Binder design against grass carp interleukin-2

The target is interleukin-2 from Ctenopharyngodon idella.

Target sequence: MSALNWICALTLALVCSLSAQPVKRSIIAQDMFKTAFKGFKDGISAKCPKDTRLYSPDIQEDCLSSALKCTIAELKVLEVECNVTENDDFMMIYEGLNKEKWNTSSSSPRNCTCELYNQTHVKEFVENMERLVQLLYTRTQ

Starting minibinder sequence: MEFQEKFYYMRQYKAGKIPDTPKIRKILREYEREKEKIRRELREIRKRAKGSRVSILELLRKLQ

All structures and binding effects described here are computed predictions, and none has been measured.

The first design, L57Q, makes no predicted difference. In the binder's third helix, leucine packs against target Y55, whereas glutamine forms a hydrogen bond to target E74. A hydrophobic contact seems to be traded for a polar one of similar worth, and the starting sequence remains the running best.

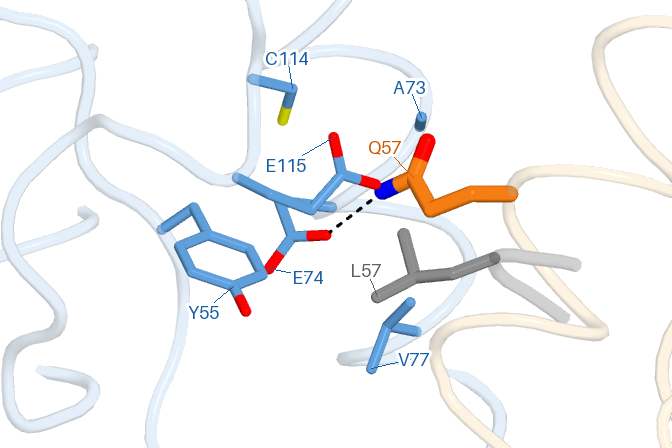
L57Q near target Y55 and E74, with the old side chain in gray, the new one in orange and target residues in blue. Each close-up shows one of several predicted models, with close polar atoms joined by dashes; the text follows the consensus of the predictions, so the two can differ.

F7Y + I56A outperforms the start in silico. In the first helix, tyrosine keeps the phenylalanine's packing against target M32, D88 and M92, and its hydroxyl adds a hydrogen bond to target D89. In the third helix, alanine gives up the isoleucine's contacts with target V77 and V80, while binder L42 also loses touch with target F90. The new hydrogen bond is a plausible source of the gain, but the two substitutions are not tested separately. Both enter the running best.

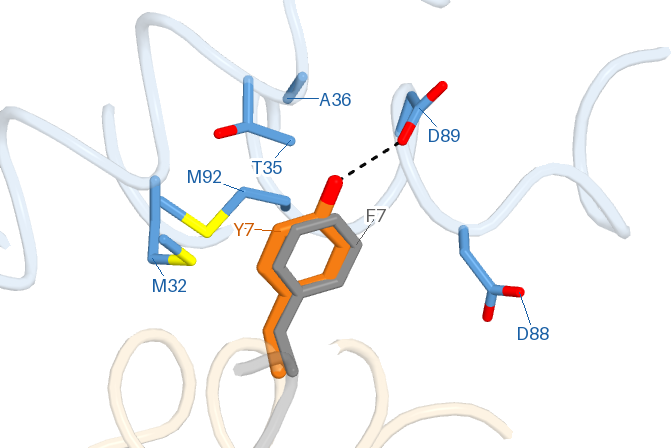
F7Y among target M32, D88, D89 and M92.

Y7L brings a large predicted loss. The model no longer places the binder with confidence, so there are no new contacts to examine. Leucine has neither the broad ring that lies against target M32, D88 and M92 nor the hydroxyl that reaches D89, which suggests that hydrophobicity alone is not enough here. Y7 stays.

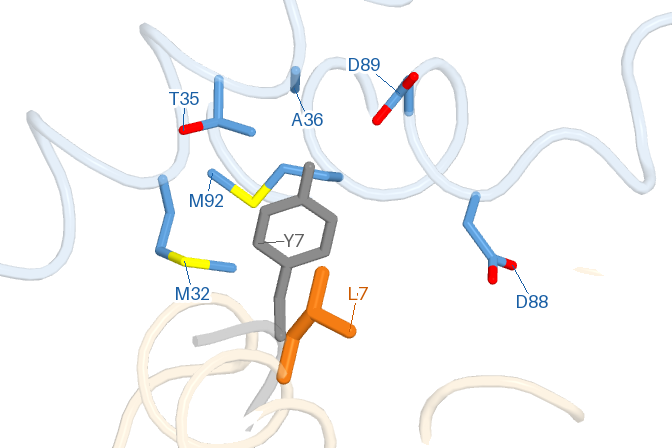
Y7L with target M32, D88, D89 and M92.

With L60K, the binder is about as likely to bind as the running best, by the model. This third-helix leucine packs on target V80. Lysine instead lies against target A73 and C114 and forms salt bridges with E74 and E115, and binder L57, L59 and L63 pick up contacts too. Exposed salt bridges often barely repay the cost of displacing water, which may be why the extra contacts yield nothing. The substitution is not kept.

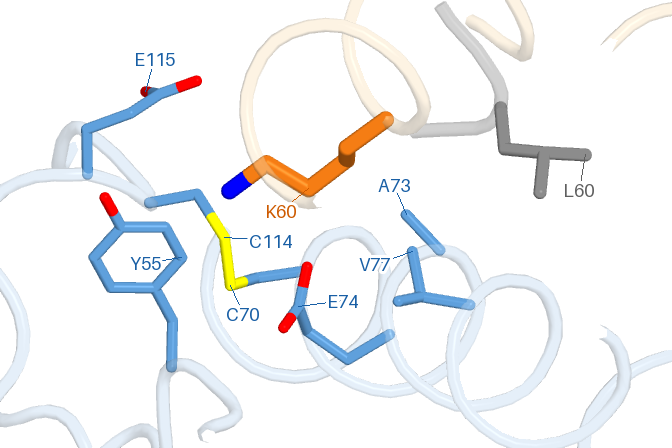
L60K beside target A73, E74, C114 and E115.

Q4S gives a predicted gain and joins the running best. Serine, early in the first helix, touches target A29 and M92 just as glutamine does, and farther along binder R11 gains packing against target T35. The smaller side chain may let the helix settle more comfortably, though the contacts alone do not establish the cause.

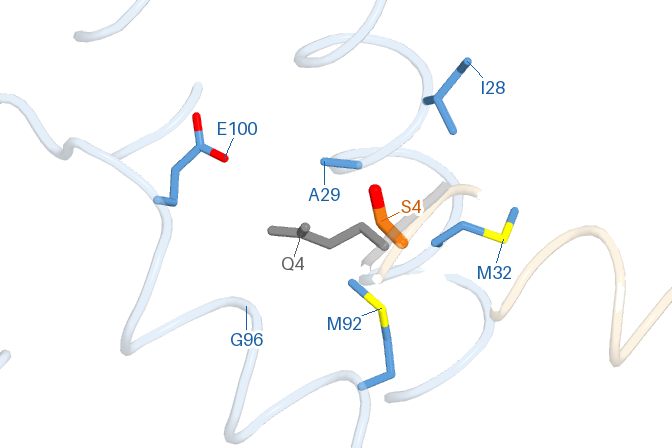
Q4S near target A29, M32 and M92.

E2Q + K35N underperforms in silico and is dropped. Binder residue 2, in the N-terminal loop, only grazes target R25 as either glutamate or glutamine. In the second helix, asparagine keeps the lysine's packing on target M91 but cannot make its salt bridge with D88, and binder F3 loses contact with M91. The missing salt bridge is the likelier cause, although the pair leaves this unresolved.

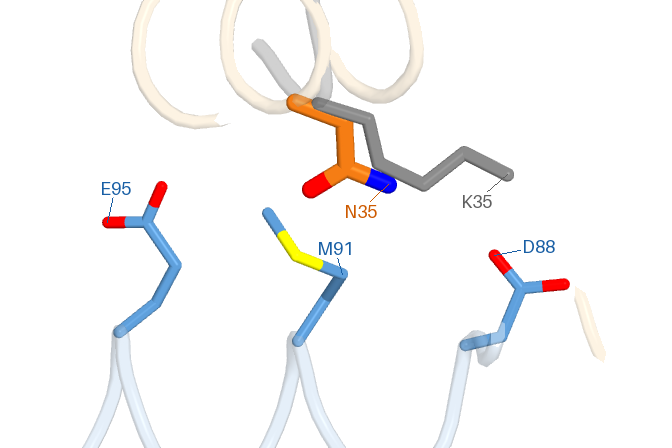
K35N with target D88 and M91.

I38L is less likely to bind than the running best, by the model. Both isomers pack from the second helix against target M91, Y94 and E95. The differences lie elsewhere: binder R39 loses its hydrogen bond to the backbone of target T85 and packs on E86, and binder R53 gains a salt bridge with target E81. Moving the side chain's branch point may nudge the helix out of its preferred position. I38 is retained.

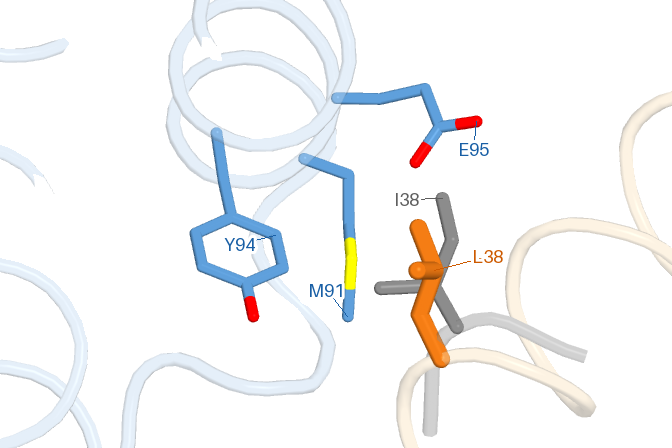
I38L against target M91, Y94 and E95.

For K35F the result is a predicted loss, and lysine stays. The ring spreads over target E86, N87, D88 and M91, and binder L42, L57 and L60 gain packing. However, the salt bridge to target D88 disappears, as does the hydrogen bond from binder R39 to target T85. As with asparagine, the charge is gone, and extra packing on this acidic patch appears to be a poor replacement.

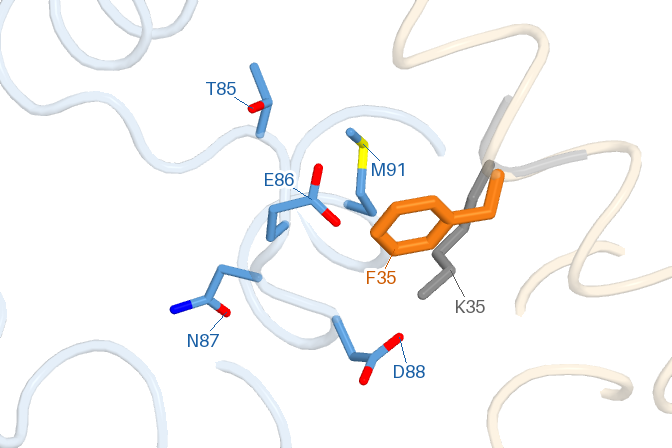
K35F beside target E86, N87, D88 and M91.

L57V leaves the prediction essentially unchanged. In the current running best, this leucine only brushes target V77 and E81, while valine packs on V77. Together with the glutamine result, this suggests a tolerant position. Leucine remains.

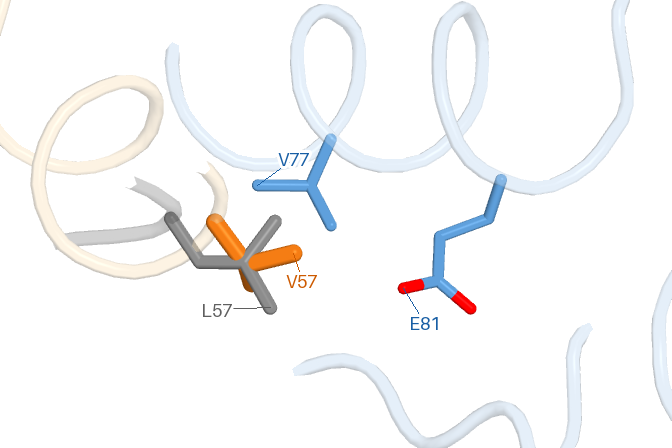
L57V near target V77 and E81.

R11L performs on a par with the running best in silico and is not adopted. The first-helix arginine packs on target T35 and forms a salt bridge with D89, whereas leucine makes only glancing contact with M32 and T35. This salt bridge seems dispensable, perhaps because binder Y7 already offers target D89 a partner.

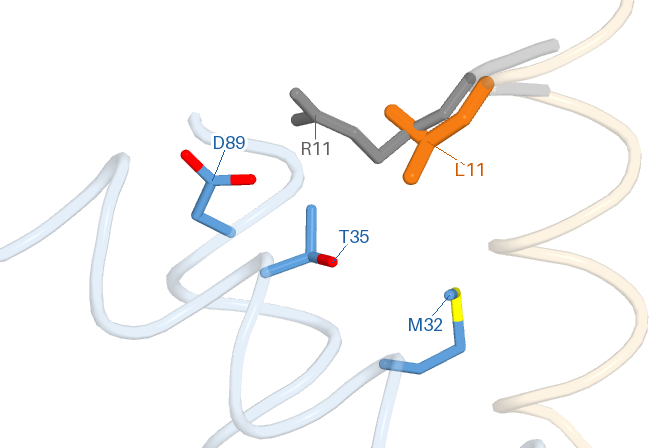
R11L with target M32, T35 and D89.

Y7N produces a predicted loss. Tyrosine now covers target M32, A36, D88 and M92 and bonds to D89, but asparagine touches only M92. Binder M10 and R46 also lose packing, on target D88 and V80 respectively, and new salt bridges from binder R53 to target D51 and E81 do not compensate. A short polar group apparently cannot stand in for a hydroxyl held out on a ring, so Y7 is kept.

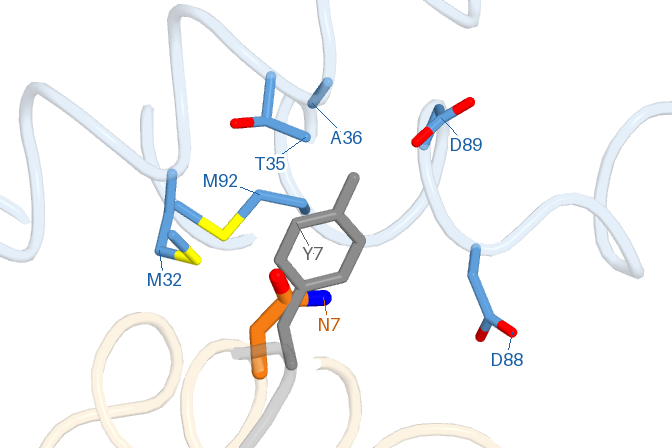
Y7N among target M32, A36, D88, D89 and M92.

L42F makes the binder more likely to bind, by the model. From the second helix, leucine reaches target E79 and Y94, and phenylalanine extends this to K76, V80, T85 and F90. Binder E41 gains a salt bridge with target K76 and a hydrogen bond to Y94, and binder R46 bonds to the backbone of target V80, while packing by binder I45 and R46 is lost. The ring seems to fill a hollow that leucine leaves partly empty. F42 is carried into the running best.

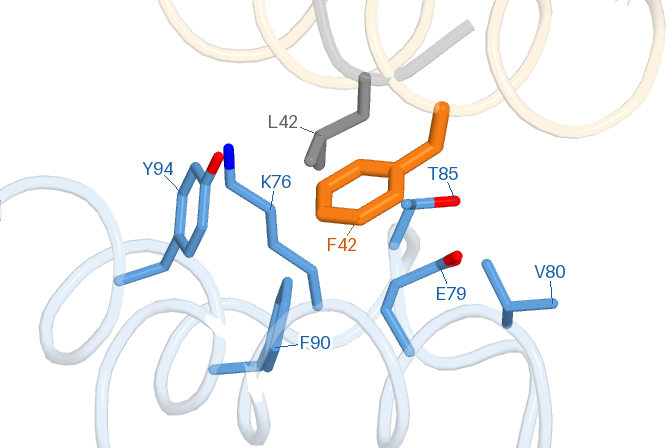
L42F among target K76, E79, V80, T85, F90 and Y94.

Tried on this new background, K35F underperforms in silico. Phenylalanine packs on target T85, E86, D88 and M91, again at the cost of the D88 salt bridge. Binder I45 and R46 gain contacts, but binder Y31 stops packing on target D88, and the links from binder R39 to target T85 and binder E41 to target K76 break. The repeat strengthens the case for a positive charge here, and K35 stays.

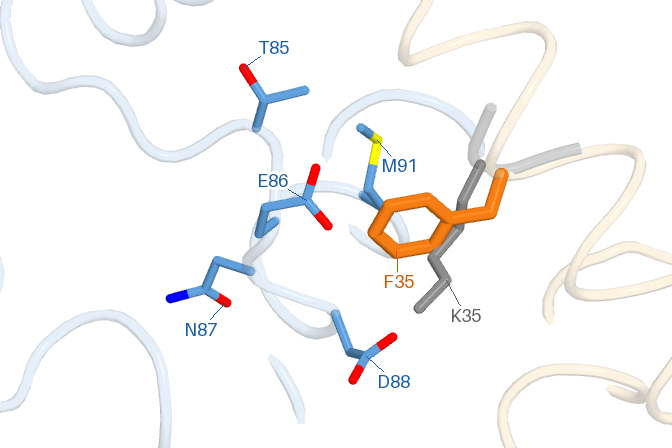
K35F with target T85, E86, D88 and M91.

I38L, now alongside F42, comes out as a predicted loss and is set aside. Leucine still meets target M91, Y94 and E95, yet binder R39 again loses its bond to target T85, and binder E41 loses its salt bridge with target K76. The same list of partners need not mean the same fit.

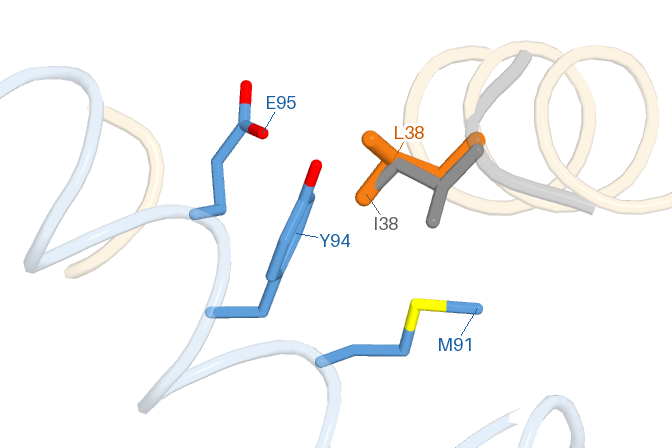
I38L beside target M91, Y94 and E95.

K23E + I38L is less likely to bind, by the model, and neither substitution is kept. Binder residue 23, in the second helix, has no lasting target contact with either charge. L38 keeps the usual partners, the same R39 and E41 links vanish, and binder F42 loses touch with target T85. Since I38L alone already gives a loss, it probably accounts for this one.

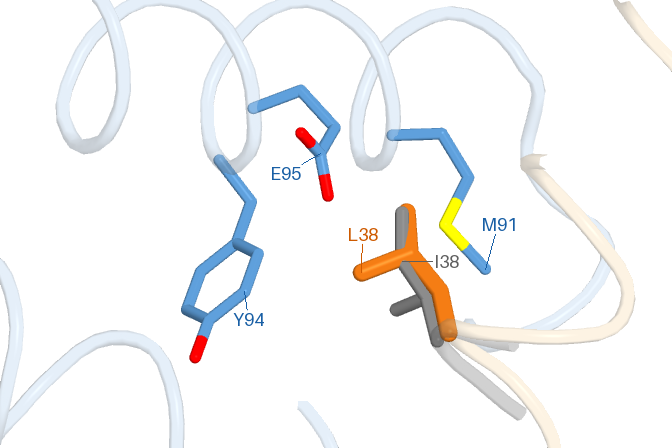
I38L next to target M91, Y94 and E95.

F42G leads to a predicted loss, so phenylalanine remains. All the ring's packing gives way to a faint contact with target K76. Binder E41 loses its hydrogen bond to target Y94, and binder R46 loses its salt bridge and backbone bond with target E79, though it regains packing on V80. Glycine presumably leaves the hollow empty and may also loosen the helix.

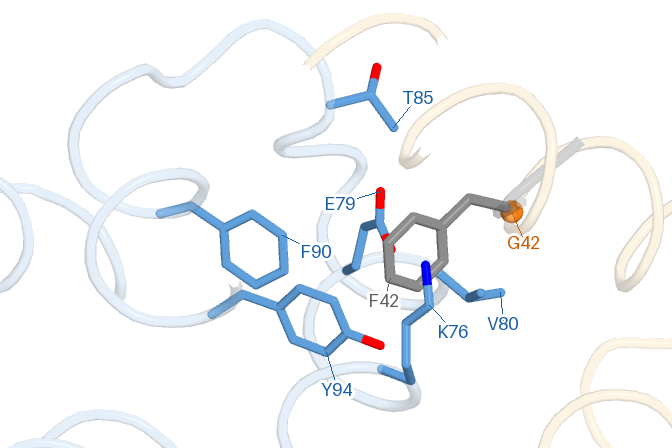
F42G with target K76, E79, V80, T85, F90 and Y94.

Y7I underperforms the running best in silico and is not kept. Isoleucine holds on to target M32 and M92 but misses A36, D88 and the hydrogen bond to D89. Binder F3 loses contact with target M92, and binder R39 exchanges its bond to target T85 for packing on E86. As with leucine and asparagine, a smaller side chain seems unable to span the site.

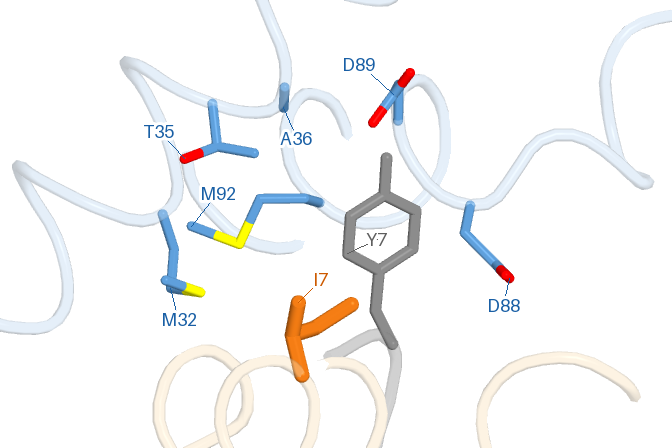
Y7I among target M32, A36, D88, D89 and M92.

The best design overall carries Q4S + F7Y + L42F + I56A. It far outperforms the start in silico, and its interface is predicted with confidence.

Final sequence: MEFSEKYYYMRQYKAGKIPDTPKIRKILREYEREKEKIRREFREIRKRAKGSRVSALELLRKLQ

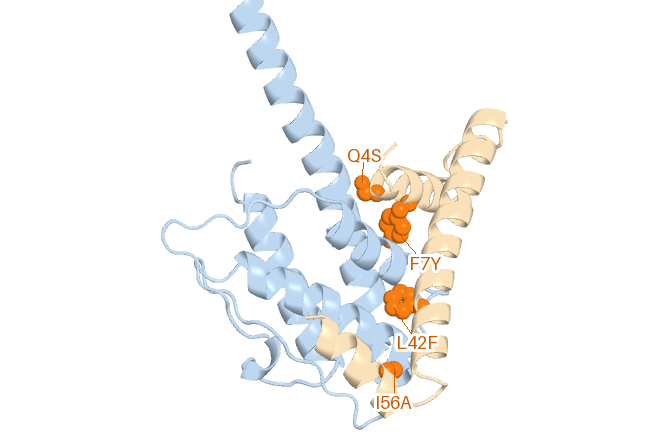
The final complex, with the target in pale blue, the binder in pale orange and side chains that differ from the start as orange spheres.

Against this target, the predictions favor two aromatic anchors on the binder: tyrosine at position 7, covering target M32 and M92 while bonding to D89, and phenylalanine at 42, among target K76, E79, V80, T85, F90 and Y94. They also favor lysine at binder position 35 facing target D88, isoleucine at 38 against target M91, Y94 and E95, and a small serine at 4. Binder positions 11, 57 and 60 tolerate the alternatives tried without a predicted gain. The changes to avoid, by the model, are shrinking either anchor, removing the charge at 35 and placing leucine at 38. Several of these also cost the hydrogen bond from binder R39 to the backbone of target T85, which may be a useful sign of a well-seated second helix.